Scientist: A phenylalanine on a surface loop, close to a pair of arginines, marks this site on a Klausavirus protease. We have the target and a 93-residue minibinder.

Target: MGKITDFFRKIWQGNSMGHVPGQVSSQDAEDAMAAAARLVQPSELTRRMDYEAAVRSFIPAWEGRDAPSEAYGPQSPALIQEFMRWATDNDEWTWPAFNAADLADHPDALAPYFFRLPATASVRYGDIVVQGRDELHPFGNVGIAARAFVVNGYVDLFTQTYTNGCQIVTEPANITAVFRKSHAA

Starting binder: MKKTEEEKEAILDQLFPLVIKLLKESGLFDLLLENVKKGDDDDVVMSNILEAIEPVSNAFFALQGVSEEEFHEMNYKLVERVLEALKEEAKKQ

Predicted complex (target, then binder):
């Protein structure tokens, strides 16, 4: 992150003495992009693609079903509990004793498997998304992103309500945190 | 300060061909092309494109003076262009 920004700044400083601000020469931009691209490896993208394929198999396996919970009933934390059990191959993984919204305040709750990102992160397919408390979700909500990006202020989440089972919903974003799969774990 | 729509388009016009070149030279374009050729959902392919390019595109946007609150929108527009390029290439093959 800092290295890429510093690299681009150096290229820009070298060009701005004779150029309109905000413009770079085509060669300088290509050099900067080539250096930045060396930080992204094909094996990293392949692991991401494998994760996304796995999420695509998880969603239809649960769609229309109730994910169980002894403590809270079949609400959004119960679905994330099943997802974490599946994603980590650990049938004993349990949702912590707090509400869906509270996950945003616990960056280590899904460690080492998912790491917390800011609420402004660009949503990727398969991210665990936390929604804040509002009239639609008095205790917040948590779900699995079923679409890349927030589009026109809306997010697509695979989630569960007490009455509706696991399903993909399109809702106002109201995102307070994003948790992203760590490929090191 | 937010960019105008014209400024955003100019930034994307400059960045897009560089991103395509980088994706092709790194081998990532061929991986993404396989996503499209298999008929994977656009939402999945767009997520994979974002994974591949977001650090680079965010750095470029920052150098152009794009505020961080606009990165999401700018990345969405950029990723749409890359997806269209992948689809066009898949039709040629």

Colleague: That residue is the target's Phe149, and the arginines are its Arg124 and Arg147. Every structure and every shift in binding here comes from computation, with nothing measured.

Scientist: The first mutant combines L31F and L63I. The binder's Leu31, on helix 2, rests against the target's Pro42 and Leu45, while Leu63, on helix 3, meets the target's Phe8 and Arg9. What happens?

Colleague: The pair is predicted to be tolerated, and the starting binder remains the working design. Phe31 lies against the target's Leu45 and Met49, and Ile63 moves to its Val24. Both probably just exchange one greasy contact for another.

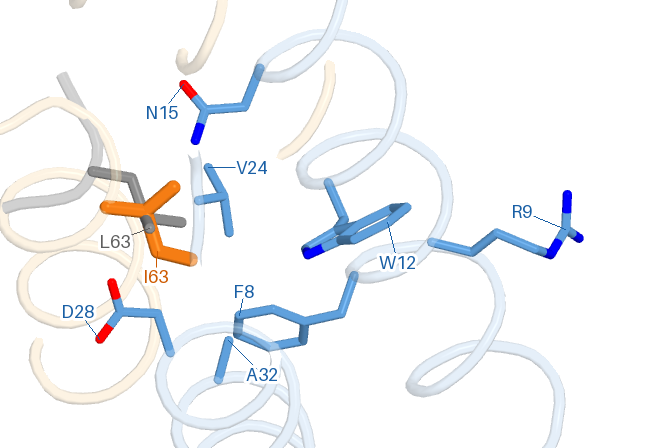
L63I near target Phe8, Arg9 and Val24, with the old side chain gray, the new one orange and target residues blue. Dashes in these pictures mark polar contacts in a single prediction; a bond that most other predictions lack is treated as absent in the text.

Scientist: What about L15M with P55K? Leu15 only grazes the target's Met33, and Pro55 its Ile4.

Colleague: Predicted affinity is about level, so neither is kept. Neither new side chain finds a lasting partner, and there was apparently little to lose.

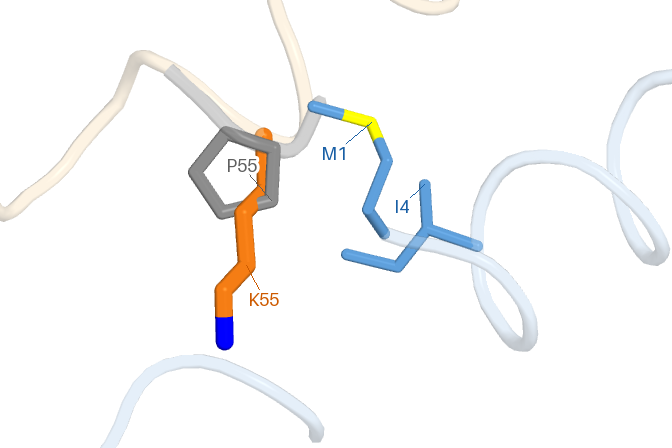
P55K beside target Met1 and Ile4.

Scientist: And A10E, on helix 1, where the alanine has no regular contact with the target?

Colleague: By the model, it makes no real difference and is left out. The glutamate doesn't engage the target either.

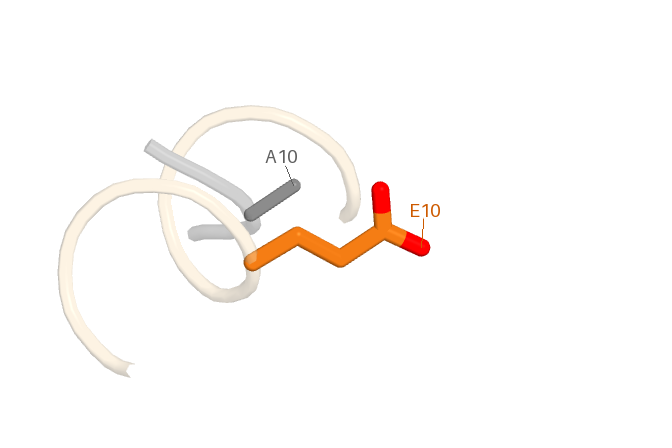
A10E, with no target residue near enough to draw.

Scientist: Suppose we take L15Y and L31Y, replacing the leucine that skims target Met33 and the one against target Pro42 and Leu45.

Colleague: That is predicted to be severely damaging, and the binder has no reliable placement. Phenylalanine fits at 31, so a buried hydroxyl there could be the trouble, but so could a bulky ring at 15.

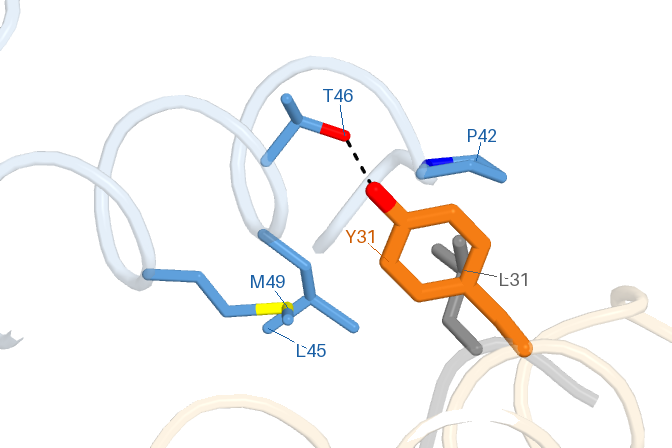
L31Y among target Pro42, Leu45, Thr46 and Met49.

Scientist: On helix 4, His72 touches the target's Ser122, Phe149 and Val150, hydrogen bonding to the serine and the valine's backbone. Asn75 brushes Ser122 and Phe149. How does H72W with N75T fare?

Colleague: It is less likely to bind, by the model. Thr75 reaches the target's Phe149 and Trp72 still touches Val150, but the histidine's hydrogen bonds are gone. Their loss may be the cost, though the threonine could share the blame.

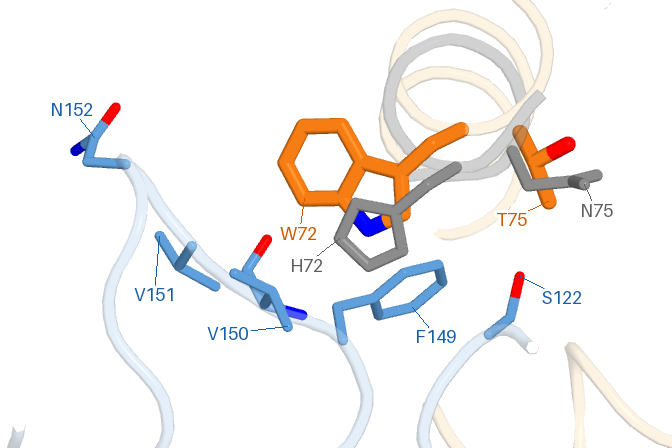
H72W and N75T near target Ser122, Phe149 and Val150.

Scientist: Next, L28E and N35M on helix 2. Leu28 sits against the target's Val40, Pro42 and Leu45, and Asn35 against its Met49.

Colleague: The predicted loss is large, with no dependable binding arrangement. Pressing a carboxylate onto that hydrophobic patch is a plausible cause, although the methionine comes with it and can't be cleared.

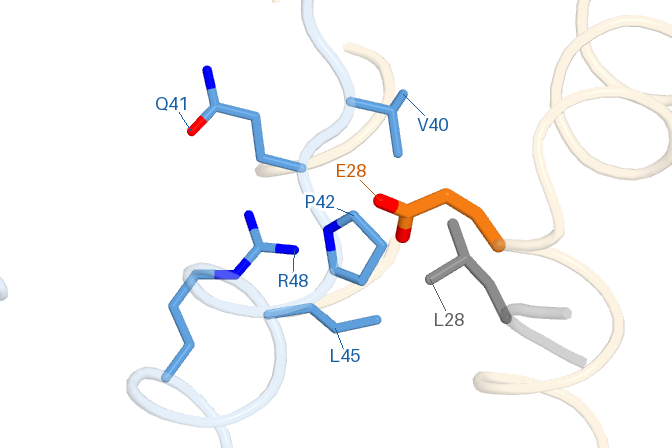
L28E near target Val40, Pro42 and Leu45.

Scientist: Ser47, on helix 3, nestles by the target's Arg124 and Tyr125, hydrogen bonding to Arg48, Glu52 and the Tyr125 backbone. Ala59 touches the target's Ile4. What do S47A and A59N do?

Colleague: Together they are predicted to impair binding, and the modelled complex becomes uncertain. Alanine lacks the hydroxyl for those bonds, while asparagine brings a polar group to an isoleucine. Either could matter.

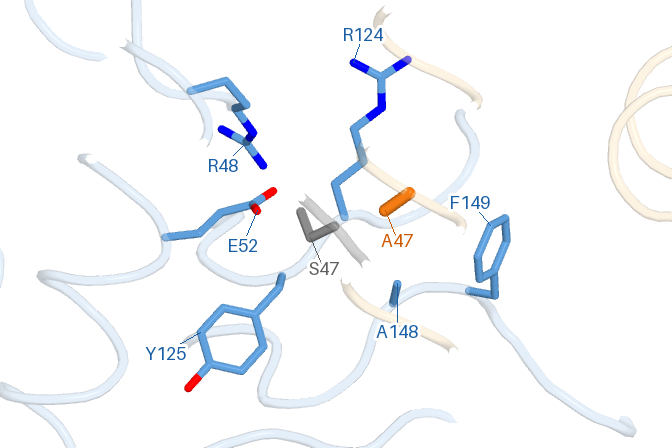
S47A near target Arg48, Glu52, Arg124 and Tyr125.

Scientist: Then L50E with E51D? Leu50 contacts the target's Ser122, Arg124 and Phe149. Glu51 lies along its Leu45 and Arg48 and forms a salt bridge with Arg124.

Colleague: They are predicted to be tolerated, with no gain to carry forward. Glu50 stays against the target's Phe149 and hydrogen bonds to Ser122, while Asp51 retains the Arg124 bridge. This partly polar surface seems to accept either arrangement.

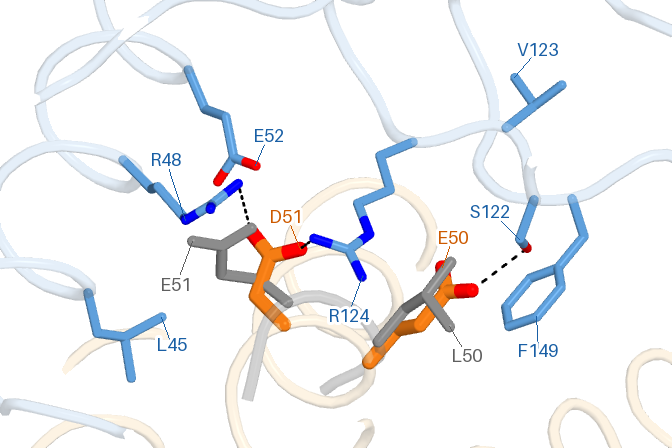
L50E and E51D near target Ser122, Arg124 and Phe149.

Scientist: What about N35Q alone, lengthening the side chain that meets target Met49?

Colleague: Predicted binding hardly moves, and the working design stands. Glutamine meets the same methionine, presumably doing the same job.

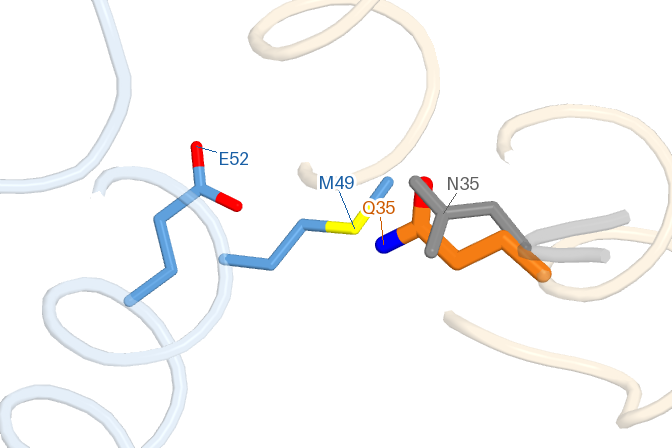
N35Q beside target Met49 and Glu52.

Scientist: Now S47Y and E51W. They replace the serine bonded to target Arg48, Glu52 and Tyr125, and the glutamate paired with target Arg124.

Colleague: This mutant is far less likely to bind, by the model, which finds no convincing fit. Two large rings probably crowd the centre of the interface while removing its polar links. Their effects can't be separated.

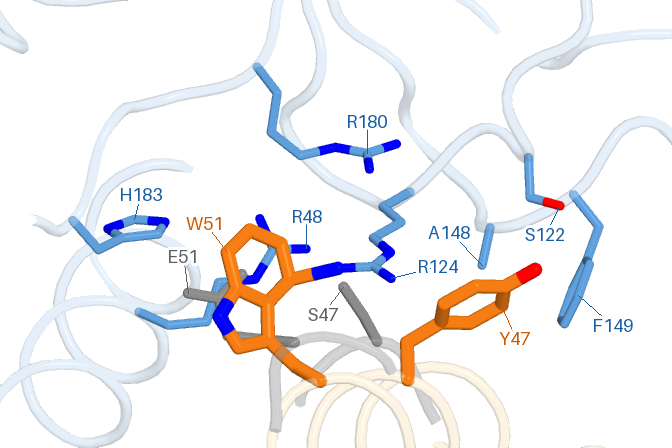
S47Y and E51W near target Arg48, Arg124 and Phe149.

Scientist: How about L31N with L63F? Again, Leu31 covers target Pro42 and Leu45, and Leu63 touches target Phe8 and Arg9.

Colleague: Predicted affinity is lower. Asn31 makes only glancing contact with the leucine's partners, and Phe63 shifts to the target's Trp12 and Val24. The binder's Asp40 also loses its salt bridge, and His72 its bond to target Ser122. Thinner hydrophobic cover at 31 would fit, but that swap isn't isolated.

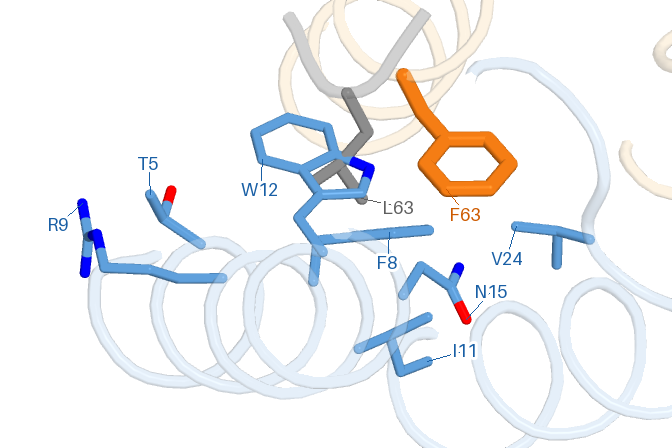
L63F near target Phe8, Arg9, Trp12 and Val24.

Scientist: Take H72N by itself, replacing the histidine that touches target Phe149 and bonds to Ser122 and the Val150 backbone.

Colleague: It is predicted to be advantageous and becomes the working design. Asn72 keeps only the hydrogen bond to the target's Val150 backbone, and the binder's Asn75 settles against Phe149. Since tryptophan loses that bond, a compact polar group that preserves it seems to suit the spot. The Ser122 bond looks dispensable.

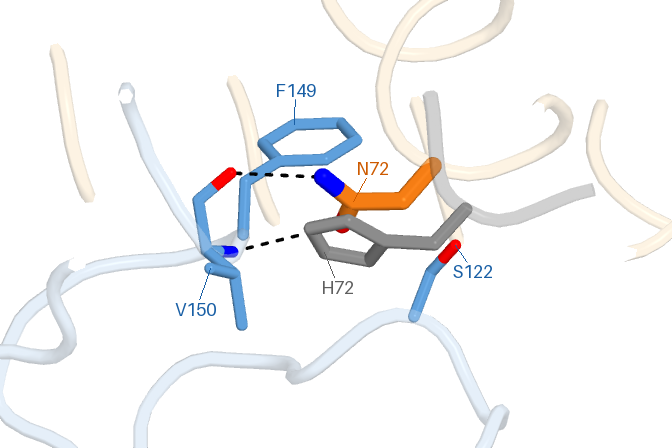
H72N beside target Ser122, Phe149 and Val150.

Scientist: From there, what does D40N do? Asp40, in a binder loop, forms a salt bridge with the target's Arg56.

Colleague: The predicted effect is neutral, so the aspartate stays. Asn40 has no persistent partner, suggesting that the bridge adds little, as is common for ion pairs exposed to water.

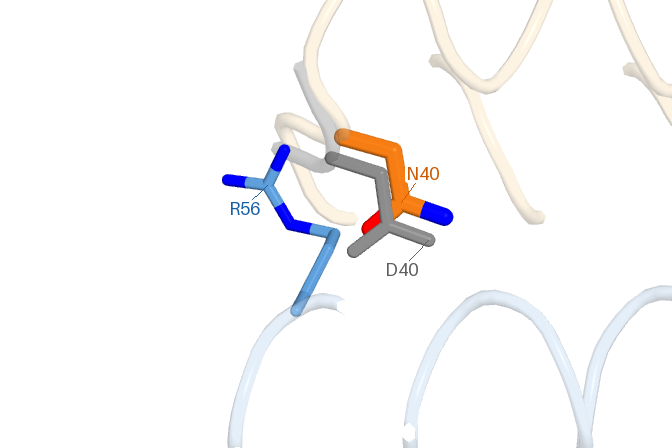
D40N beside target Arg56.

Scientist: And V19Y with Y76K? Val19, on helix 1, touches the target's Met33, and Tyr76, on helix 4, lies against its Phe149 and Val151.

Colleague: There is a predicted gain, and both join the working design. Each keeps its partners, with lysine's long carbon chain probably standing in for the ring. The binder's Asp43 gains a hydrogen bond to the target's Ala148 backbone and Met46 closes on that alanine, though Ser47 loses its bond to target Glu52. A snugger fit along the loop may help, but neither swap can be credited alone.

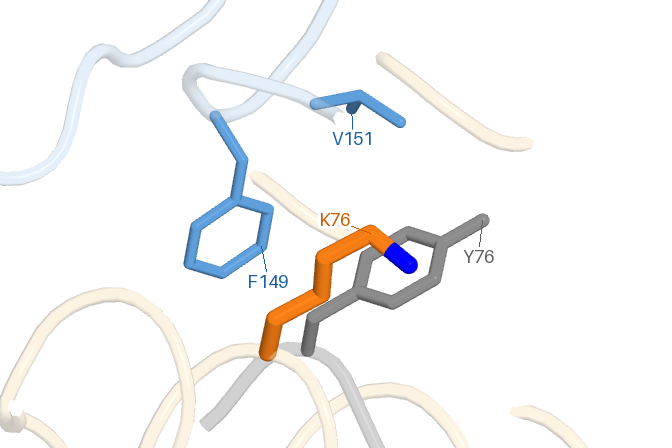
Y76K beside target Phe149 and Val151.

Scientist: What of Q14F and D41F? Gln14, on helix 1, only just reaches the target's Val24, and Asp41, in a loop, skims its Arg56.

Colleague: The pair is predicted to improve binding and is carried forward. Phe14 rests on the target's Ile11, while Phe41 remains only loosely near Arg56. The binder's Leu28 and Leu63 let go of target Val40 and Phe8, respectively. The new hydrophobic contact at 14 is the likelier explanation, though the two swaps arrive together.

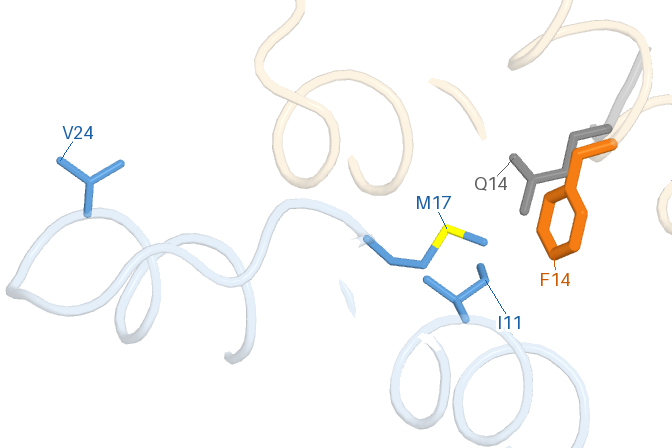
Q14F near target Ile11, Met17 and Val24.

Scientist: Then D43E, on helix 3? Asp43 lies against the target's Arg147 and hydrogen bonds to the Ala148 backbone.

Colleague: Predicted affinity is much lower, so the aspartate is retained. Glu43 makes the same contacts, and the binder's Leu28 even regains target Val40. The contacts don't account for this drop.

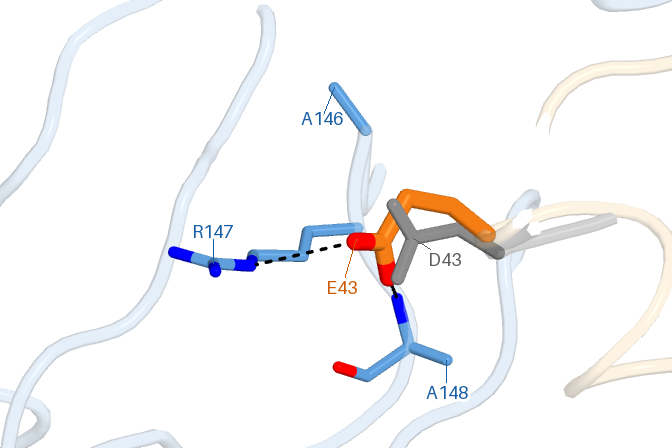
D43E beside target Ala146, Arg147 and Ala148.

Scientist: Which design comes out best overall?

Colleague: The one carrying Q14F, V19Y, D41F, H72N and Y76K. It is far more likely to bind than the start, by the model, and its interface is predicted with confidence.

Final binder: MKKTEEEKEAILDFLFPLYIKLLKESGLFDLLLENVKKGDFDDVVMSNILEAIEPVSNAFFALQGVSEEEFNEMNKKLVERVLEALKEEAKKQ

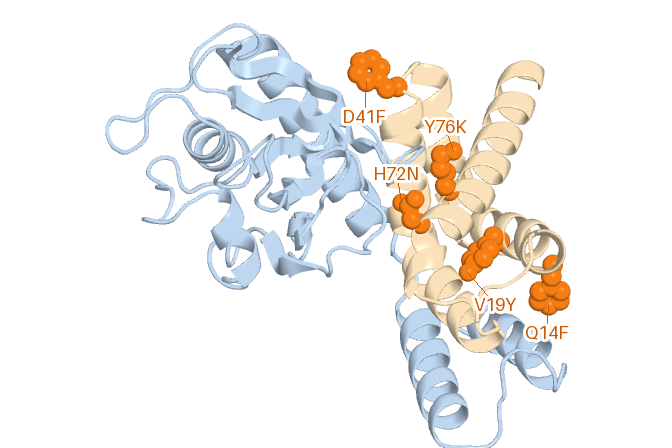
The whole final complex, with the target pale blue, the binder pale orange and side chains that differ from the start as orange spheres.

Scientist: So what does this target want from a binder?

Colleague: The predictions favor surrounding the target's Phe149 with the binder's Met46, Leu50, Asn75, Lys76 and Val79. They also favor short polar side chains that bond to the target's backbone: Asp43 to Ala148, Ser47 to Tyr125 and Asn72 to Val150. Acids at binder positions 51 and 54 pair with the target's Arg124.

Hydrophobic side chains suit the target's helices. The binder's Leu28, Leu31 and Leu32 cover the patch around Leu45, and in the final model its Phe14, Leu18, Tyr19, Val56 and Phe60 gather on the face bearing Phe7 and Ile11. Binder positions 10, 40, 50 and 55 appear more forgiving.

The clearest thing to avoid is lengthening Asp43 to glutamate. With less certainty, because those swaps come in pairs, the predictions also disfavor charged or polar groups at 28 and 31, losing the serine at 47, and bulky rings at 47, 51 or 72.